Biochemist: What surface does the binder cover on this target, an ArsR family transcriptional regulator from Fervidobacterium?

The target sequence is MVENLEKYAETLKVIAHPIRLQILMMLKDNEKLCVCEMLPRIGISQPNLSQHLSMMRLSGLVETEKKGNMVFYKLSDNRFLKEFLDLIDKYINAEVK

The starting binder is SREKVRELKEMYREFLYEYLKMMGEEELFEDVMRIVEENEGDFERAMRLIRERVKNEEVYKELYESVYDYELVLKRLRN

Structure prediction before any mutation:
Amino acid sequence: MVENLEKYAETLKVIAHPIRLQILMMLKDNEKLCVCEMLPRIGISQPNLSQHLSMMRLSGLVETEKKGNMVFYKLSDNRFLKEFLDLIDKYINAEVK
Amino acid sequence: SREKVRELKEMYREFLYEYLKMMGEEELFEDVMRIVEENEGDFERAMRLIRERVKNEEVYKELYESVYDYELVLKRLRN
């Protein structure tokens, strides 16, 4: 029981960063994206973006897919992650101006 | 897994080098990387030692965040 809670807490800690949340939401809204597509929209340096992507990939939140010479990132097939992002999206949209 | 731990360490080294180079602090790379590797599991000690070498406040704040994240993922991979 406590072990299961710790596992989710560790996952949430990886998610709990504005840049990582932004990346995850972009991947939720777009089936897959390469670094070249993400970099202009996020407004951080390429080393920082690559580090955030590596952290999430090594933590099992995103996956890579090679298509030709390009590497694309997509959300992993993780129901908890997908439902969590749906929840965040719901609250963000509820703050309509 | 041990392969993912090795991969994490290689990726952090690459990030640290590129970031410090971008900030004009490339000469700090070896010292900072050594501190991080020698103080795994003791984040507070690592950051205290890094504070002594890194005077640029923007760089220090980024390292504080990135070392924390590195240790978080490292712990996750070893569990």

Structural biologist: A mostly helical face. The miniprotein's helix 1 runs across the target's Ser45, Pro47, Asn48, Gln51, Ser54, Arg57 and Leu58. Its helix 4 and tail cover the target's Glu10, Thr11, Lys13, Val14, His17, Arg20, Met55 and Ser59. All the structures and binding effects here are computed, not measured.

Biochemist: What does D69N do in helix 4?

Structural biologist: It ranks worse than the starting design. The binder's Asp69 forms a salt bridge with the target's Arg20, whereas Asn69 rests against target Met55. Binder Lys4 also leaves target Leu58. The amide is similar in size but uncharged, so the lost charge pairing is the likely cost.

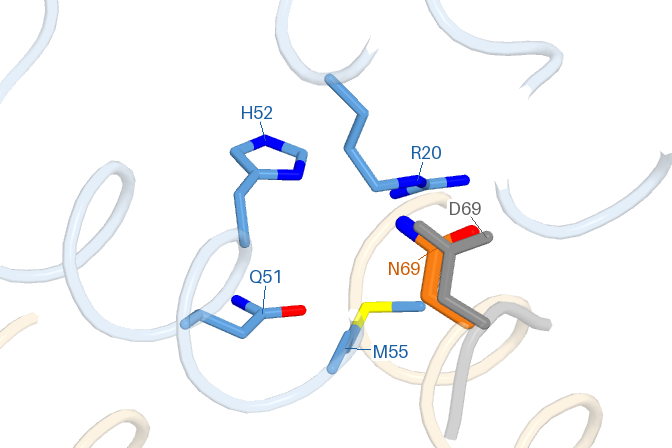
D69N near the target's Arg20, Gln51, His52 and Met55, with the old side chain gray, the new one orange and target residues blue. These views use one predicted model apiece and draw its polar contacts as dashes; the text follows the consensus of the predictions, so the two can differ.

Biochemist: And M11T/F43H?

Structural biologist: Predicted binding is stronger, and this becomes the parent sequence, the one later designs are built on and compared with. In helix 1, binder Met11 lies against the target's Ser54, while Thr11 can use its hydroxyl to hydrogen-bond to that serine. Position 43, in helix 3, has no lasting target contact with either side chain. The new bond is a plausible explanation, but the swaps come together, so neither can take the credit.

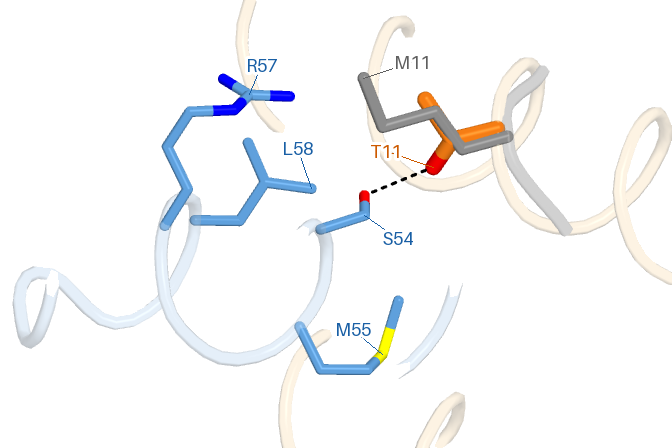
M11T beside the target's Ser54, Met55, Arg57 and Leu58.

Biochemist: What about R76I, near the end of helix 4?

Structural biologist: Predicted affinity rises, and Ile76 joins the parent sequence. The binder's Arg76 hydrogen-bonds to the target's Thr11 and to the backbone of its Ser59. Isoleucine gives up those bonds and leans on target Glu10. Perhaps a compact nonpolar side chain is cheaper to settle here than a long, flexible, charged one, though the contacts alone would not suggest a gain.

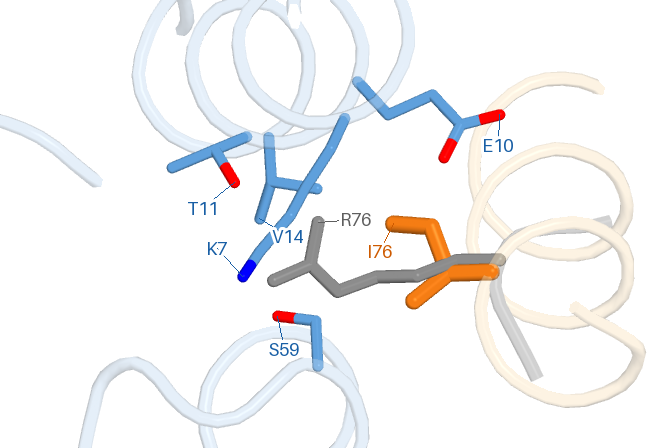
R76I among the target's Lys7, Glu10, Thr11, Val14 and Ser59.

Biochemist: How does E18D/V73L fare?

Structural biologist: It ranks about level with the parent sequence, which stays. In helix 1, Asp18 meets the target's Pro47 just as Glu18 does. In helix 4, Val73 touches target Met55, and the longer Leu73 also reaches Leu58 and Ser59. Meanwhile, a salt bridge between binder Lys75 and target Glu6 disappears, which may offset the broader packing.

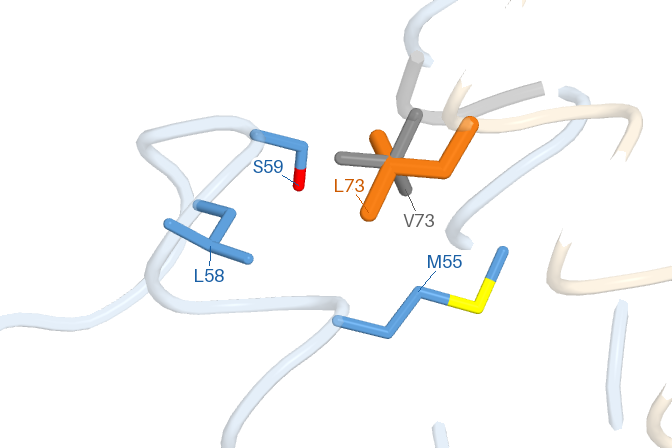
V73L with the target's Met55, Leu58 and Ser59.

Biochemist: And E18D alone?

Structural biologist: That is predicted to be neutral and is not kept. Either acid sits against the target's Pro47, so this contact seems indifferent to shortening the side chain by a carbon.

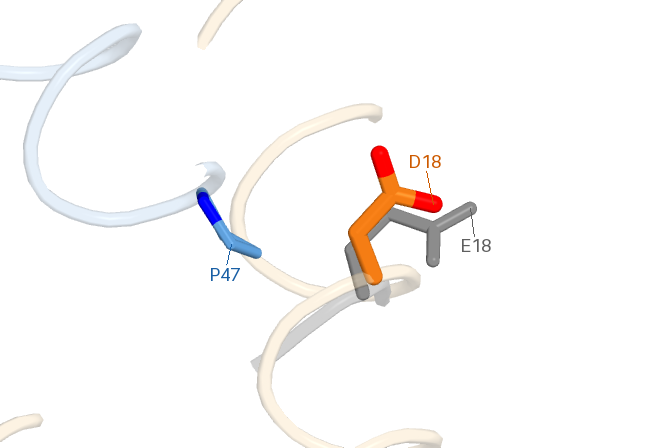
E18D next to the target's Pro47.

Biochemist: What happens with V73Y?

Structural biologist: The design is far less likely to bind, by the model. Binder Val73 normally nestles against target Met55, but with tyrosine the binder cannot be placed reliably, so there are no new contacts to interpret. A rigid ring with a polar tip may be too much for a site that accepts valine and leucine.

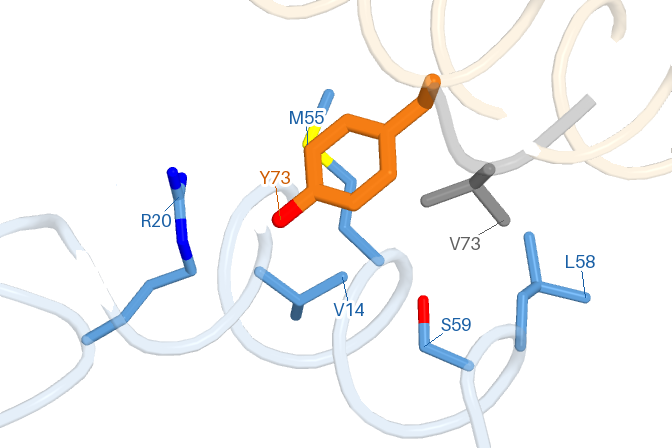
V73Y and the target's Val14, Arg20, Met55, Leu58 and Ser59.

Biochemist: How about V36I/V73L?

Structural biologist: Predicted affinity is essentially unchanged, and so is the parent sequence. Binder position 36, in helix 2, has no persistent target contact before or after. Leu73 again extends from the target's Met55 to Leu58 and Ser59, and again binder Lys75 loses its bridge to target Glu6.

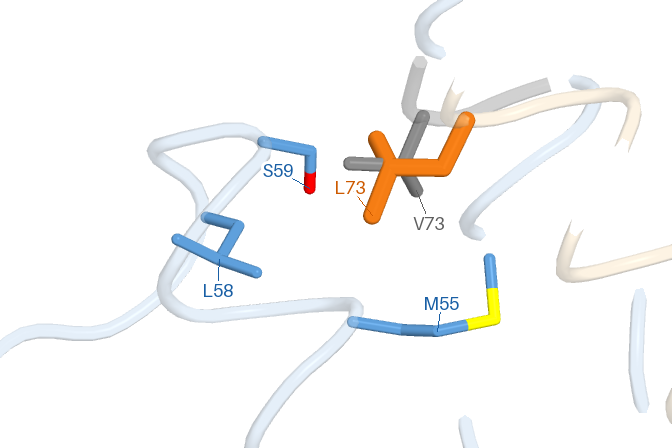
V73L against the target's Met55, Leu58 and Ser59.

Biochemist: What comes of Y12Q/E62Y/D69Y/V73L?

Structural biologist: Predicted binding is much weaker. In helix 4, Tyr69 replaces the salt bridge to target Arg20 with a hydrogen bond and packing, while still touching Met55. Tyr62 bonds to target Gln51, where Glu62 only grazes Asn48, and Leu73 meets target Met55 and Ser59. Binder position 12 just brushes Gln51 either way.

Helix 1 also changes partners: binder Phe15 trades the target's Pro47 and Asn48 for Ser50 and Ser54, and Glu18 leaves Pro47. Losing the acid at 69 fits the D69N result, but that rearrangement could matter too, and no single swap can be blamed.

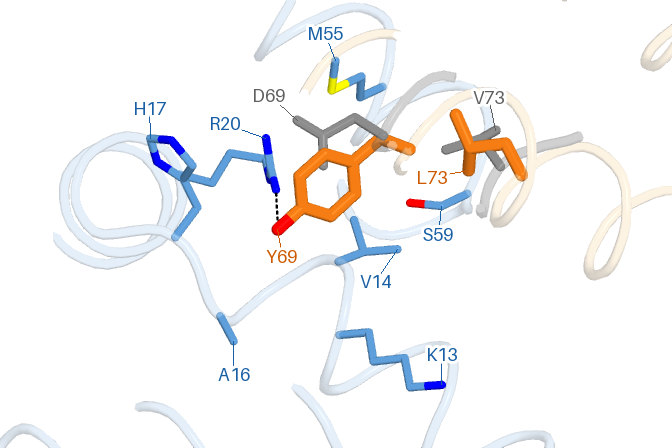
D69Y and V73L amid the target's Lys13, Val14, Ala16, His17, Arg20, Met55 and Ser59.

Biochemist: And Y12H/Y70N?

Structural biologist: It ranks far worse, and the contacts do little to explain why. Binder Tyr12 and His12 both only skim the target's Gln51, and Asn70 loses the faint contact that Tyr70 has with target Met55. These tyrosines might help hold helices 1 and 4 in shape, but that is conjecture.

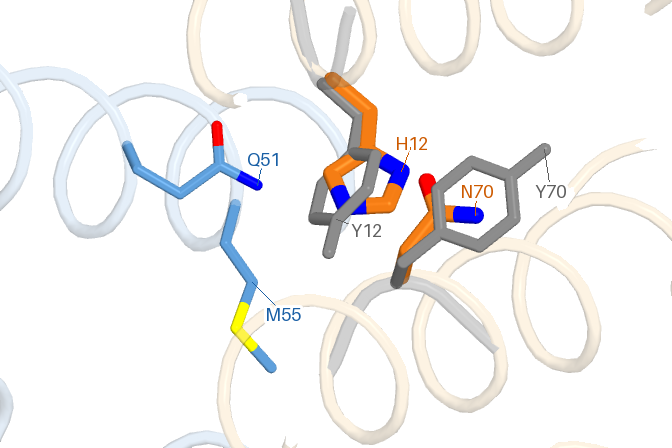
Y12H and Y70N near the target's Gln51 and Met55.

Biochemist: What is the effect of K4E/E65L?

Structural biologist: The pair is predicted to be strongly deleterious. At the start of helix 1, Glu4 still touches the target's Leu58, as Lys4 does, despite the reversed charge. In helix 4, Glu65 lies against target His17 and hydrogen-bonds to it, while Leu65 cannot form that bond and loses touch with the target. That is the more obvious loss, although the charge reversal may contribute.

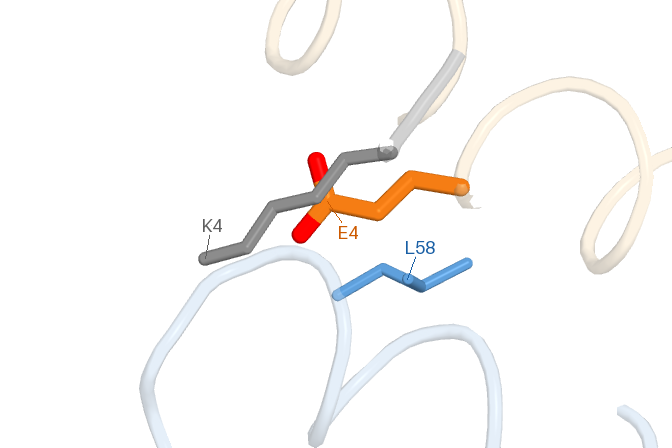
K4E beside the target's Leu58.

Biochemist: What about F15N/M22Q, both in helix 1?

Structural biologist: Predicted affinity falls. The binder's Phe15 spreads across the target's Pro47, Asn48 and Gln51, whereas Asn15 hydrogen-bonds to Ser50 and Gln51. Binder Met22 touches target Ser45, but Gln22 moves to Pro47, which binder Tyr19 now contacts as well. Polar groups give up bonds with water to make new ones, so these may not repay the loss of a broad aromatic surface. The swap at 22 could share the blame.

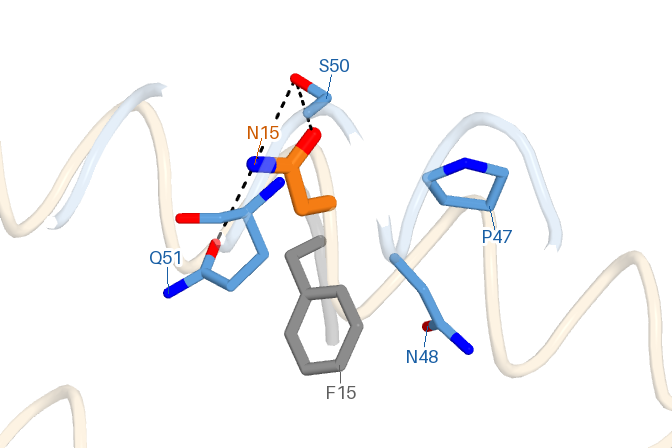
F15N with the target's Pro47, Asn48, Ser50 and Gln51.

Biochemist: Does V36I do anything by itself?

Structural biologist: The ranking is about the same, and the swap is not adopted. Neither valine nor isoleucine engages the target from this position in helix 2, which fits a conservative change away from the interface.

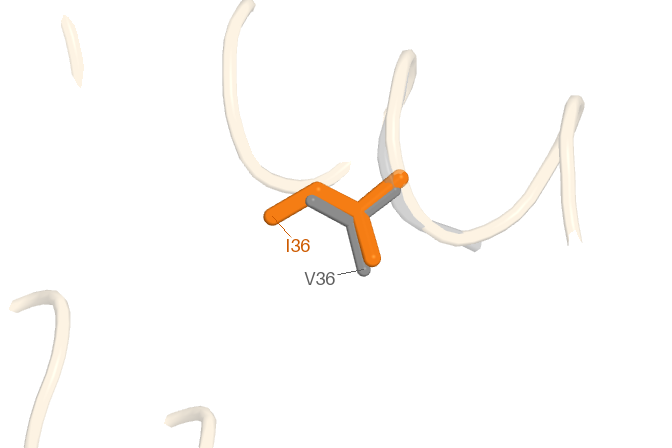
V36I, with no target residue near enough to be drawn.

Biochemist: And V73L by itself?

Structural biologist: It is predicted to be neutral, so the parent sequence keeps valine. Leu73 adds the target's Leu58 and Ser59 to the Met55 contact, but binder Leu72 leaves target Val14 and binder Lys75 parts from target Glu6. It looks like an even trade.

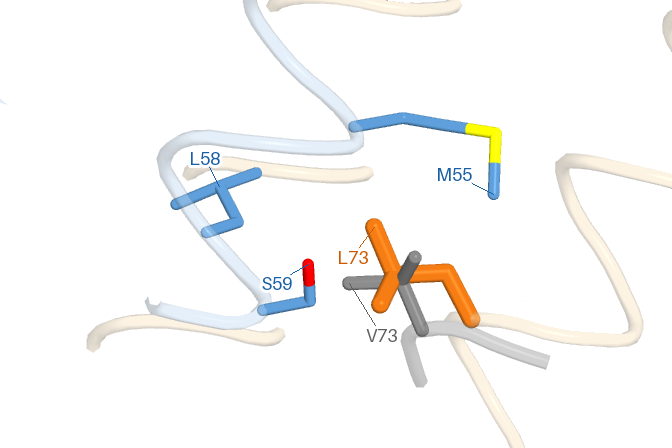
V73L alongside the target's Met55, Leu58 and Ser59.

Biochemist: How does E62D/V73K turn out?

Structural biologist: By the model, it is much less likely to bind, and no dependable bound arrangement emerges. In the parent sequence, Glu62 hardly reaches the target's Asn48, while Val73 sits against target Met55. Putting a charge against that nonpolar side chain is the likelier problem, though E62D is not examined separately.

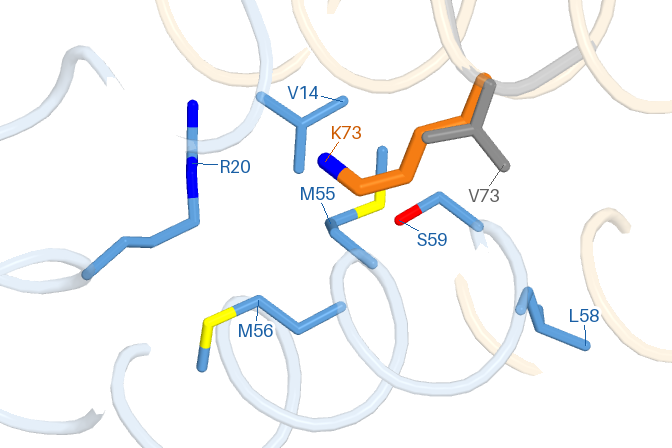
V73K, laid onto the earlier design's pose, with the target's Val14, Arg20, Met55, Met56, Leu58 and Ser59.

Biochemist: What does L8Y do in helix 1?

Structural biologist: Predicted binding weakens sharply. Binder Leu8 rests on the target's Leu58, and Tyr8 keeps that contact while adding a hydrogen bond to target Gln51. Binder Leu72 picks up target Met55, but binder Glu7 comes away from Leu58. The bulky ring may disturb the fit around it, at a cost the new bond does not cover.

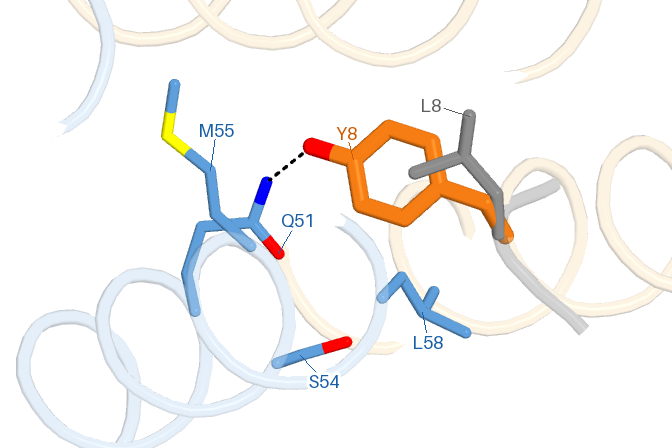
L8Y among the target's Gln51, Ser54, Met55 and Leu58.

Biochemist: And L8A/E18D/E71L/V73L?

Structural biologist: It ranks better and becomes the parent sequence. Ala8 only grazes the target's Leu58, while Leu73 reaches that residue along with Met55 and Ser59. Asp18 stays on target Pro47, and position 71, in helix 4, has no regular target contact either way. Binder Leu72 shifts from target Val14 to Met55, and the bridge from binder Lys75 to target Glu6 goes.

E18D and V73L are predicted to be neutral both alone and together, which points to L8A, E71L or some interplay within the set. One possibility is that alanine makes room for Leu73 around the target's Leu58.

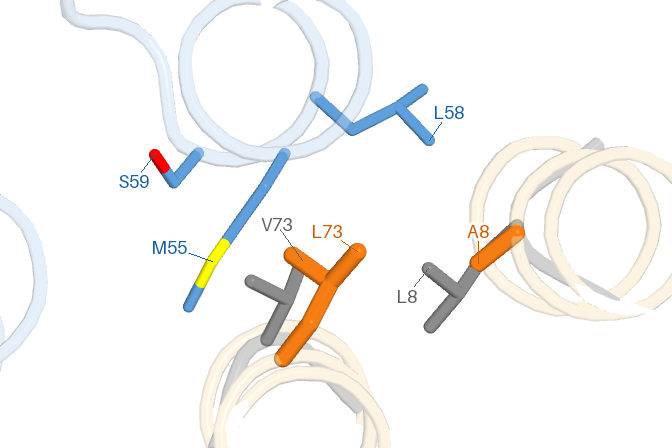
V73L and L8A around the target's Met55, Leu58 and Ser59.

Biochemist: What about T11M/F15Y/M22E/E25L?

Structural biologist: These swaps together are predicted to be deleterious. Binder Thr11 by now only brushes the target's Gln51 and Ser54, and Met11 restores firmer contact with Ser54. Tyr15 keeps the partners of Phe15, Glu22 moves from target Ser45 to Pro47, and position 25, in helix 2, stays clear of the target. Binder Tyr12 settles against target Gln51, while Lys4 loses target Leu58. The cause is unresolved, though both designs that replace Met22 show the same move to Pro47 and rank worse.

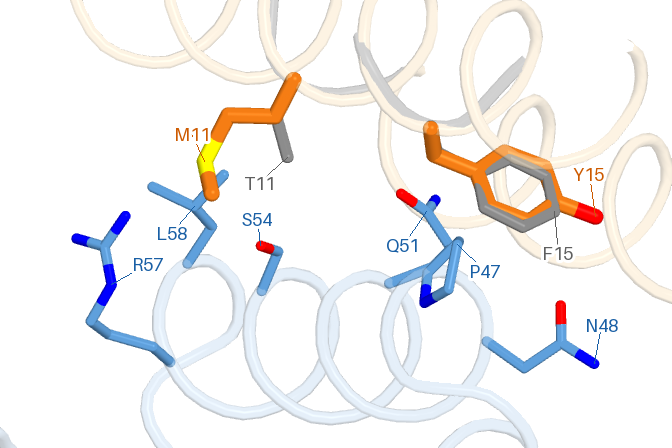
F15Y and T11M near the target's Pro47, Asn48, Gln51, Ser54, Arg57 and Leu58.

Biochemist: Which design comes out best overall?

Structural biologist: The one carrying L8A/M11T/E18D/F43H/E71L/V73L/R76I. It ranks far better than the start, and its interface is predicted with confidence.

Its sequence is SREKVREAKETYREFLYDYLKMMGEEELFEDVMRIVEENEGDHERAMRLIRERVKNEEVYKELYESVYDYLLLLKILRN

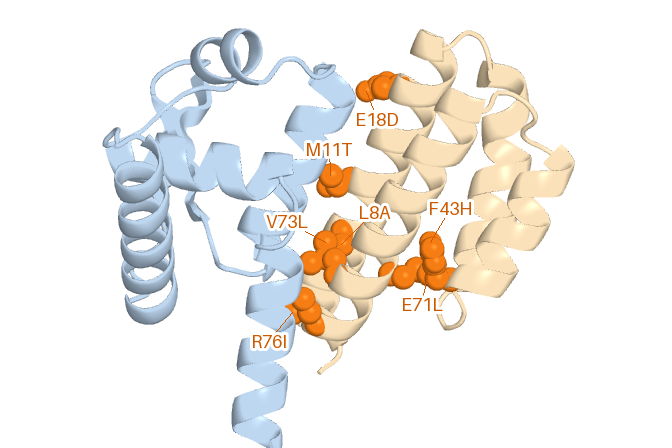
The whole final complex, with the target pale blue, the binder pale orange and side chains that differ from the start as orange spheres.

Biochemist: So what does this target want from a binder?

Structural biologist: The predictions favor a nonpolar center flanked by acids. On binder helix 4, Leu72 and Leu73 cover the target's Met55, with Leu73 extending to Leu58 and Ser59, and Ile76 is preferred over arginine beside target Glu10. Binder Asp69 pairs with target Arg20, Glu65 with His17 and Glu7 with Arg57, and the binder's Asn79 hydrogen-bonds to target Glu10. Binder Lys75 ends up near the like-charged target Lys13, a possible weak spot.

On helix 1, they favor keeping Phe15 over the target's Pro47, Asn48 and Gln51, and Met22 by Ser45. Either acid serves at binder position 18, and the best design has small residues at 8 and 11. They argue against tyrosine at 8 or 73 and against removing the charge at 69. Less certainly, since these swaps come with others, they disfavor lysine at 73, replacing Glu65, and exchanging Tyr12 and Tyr70 for smaller polar residues.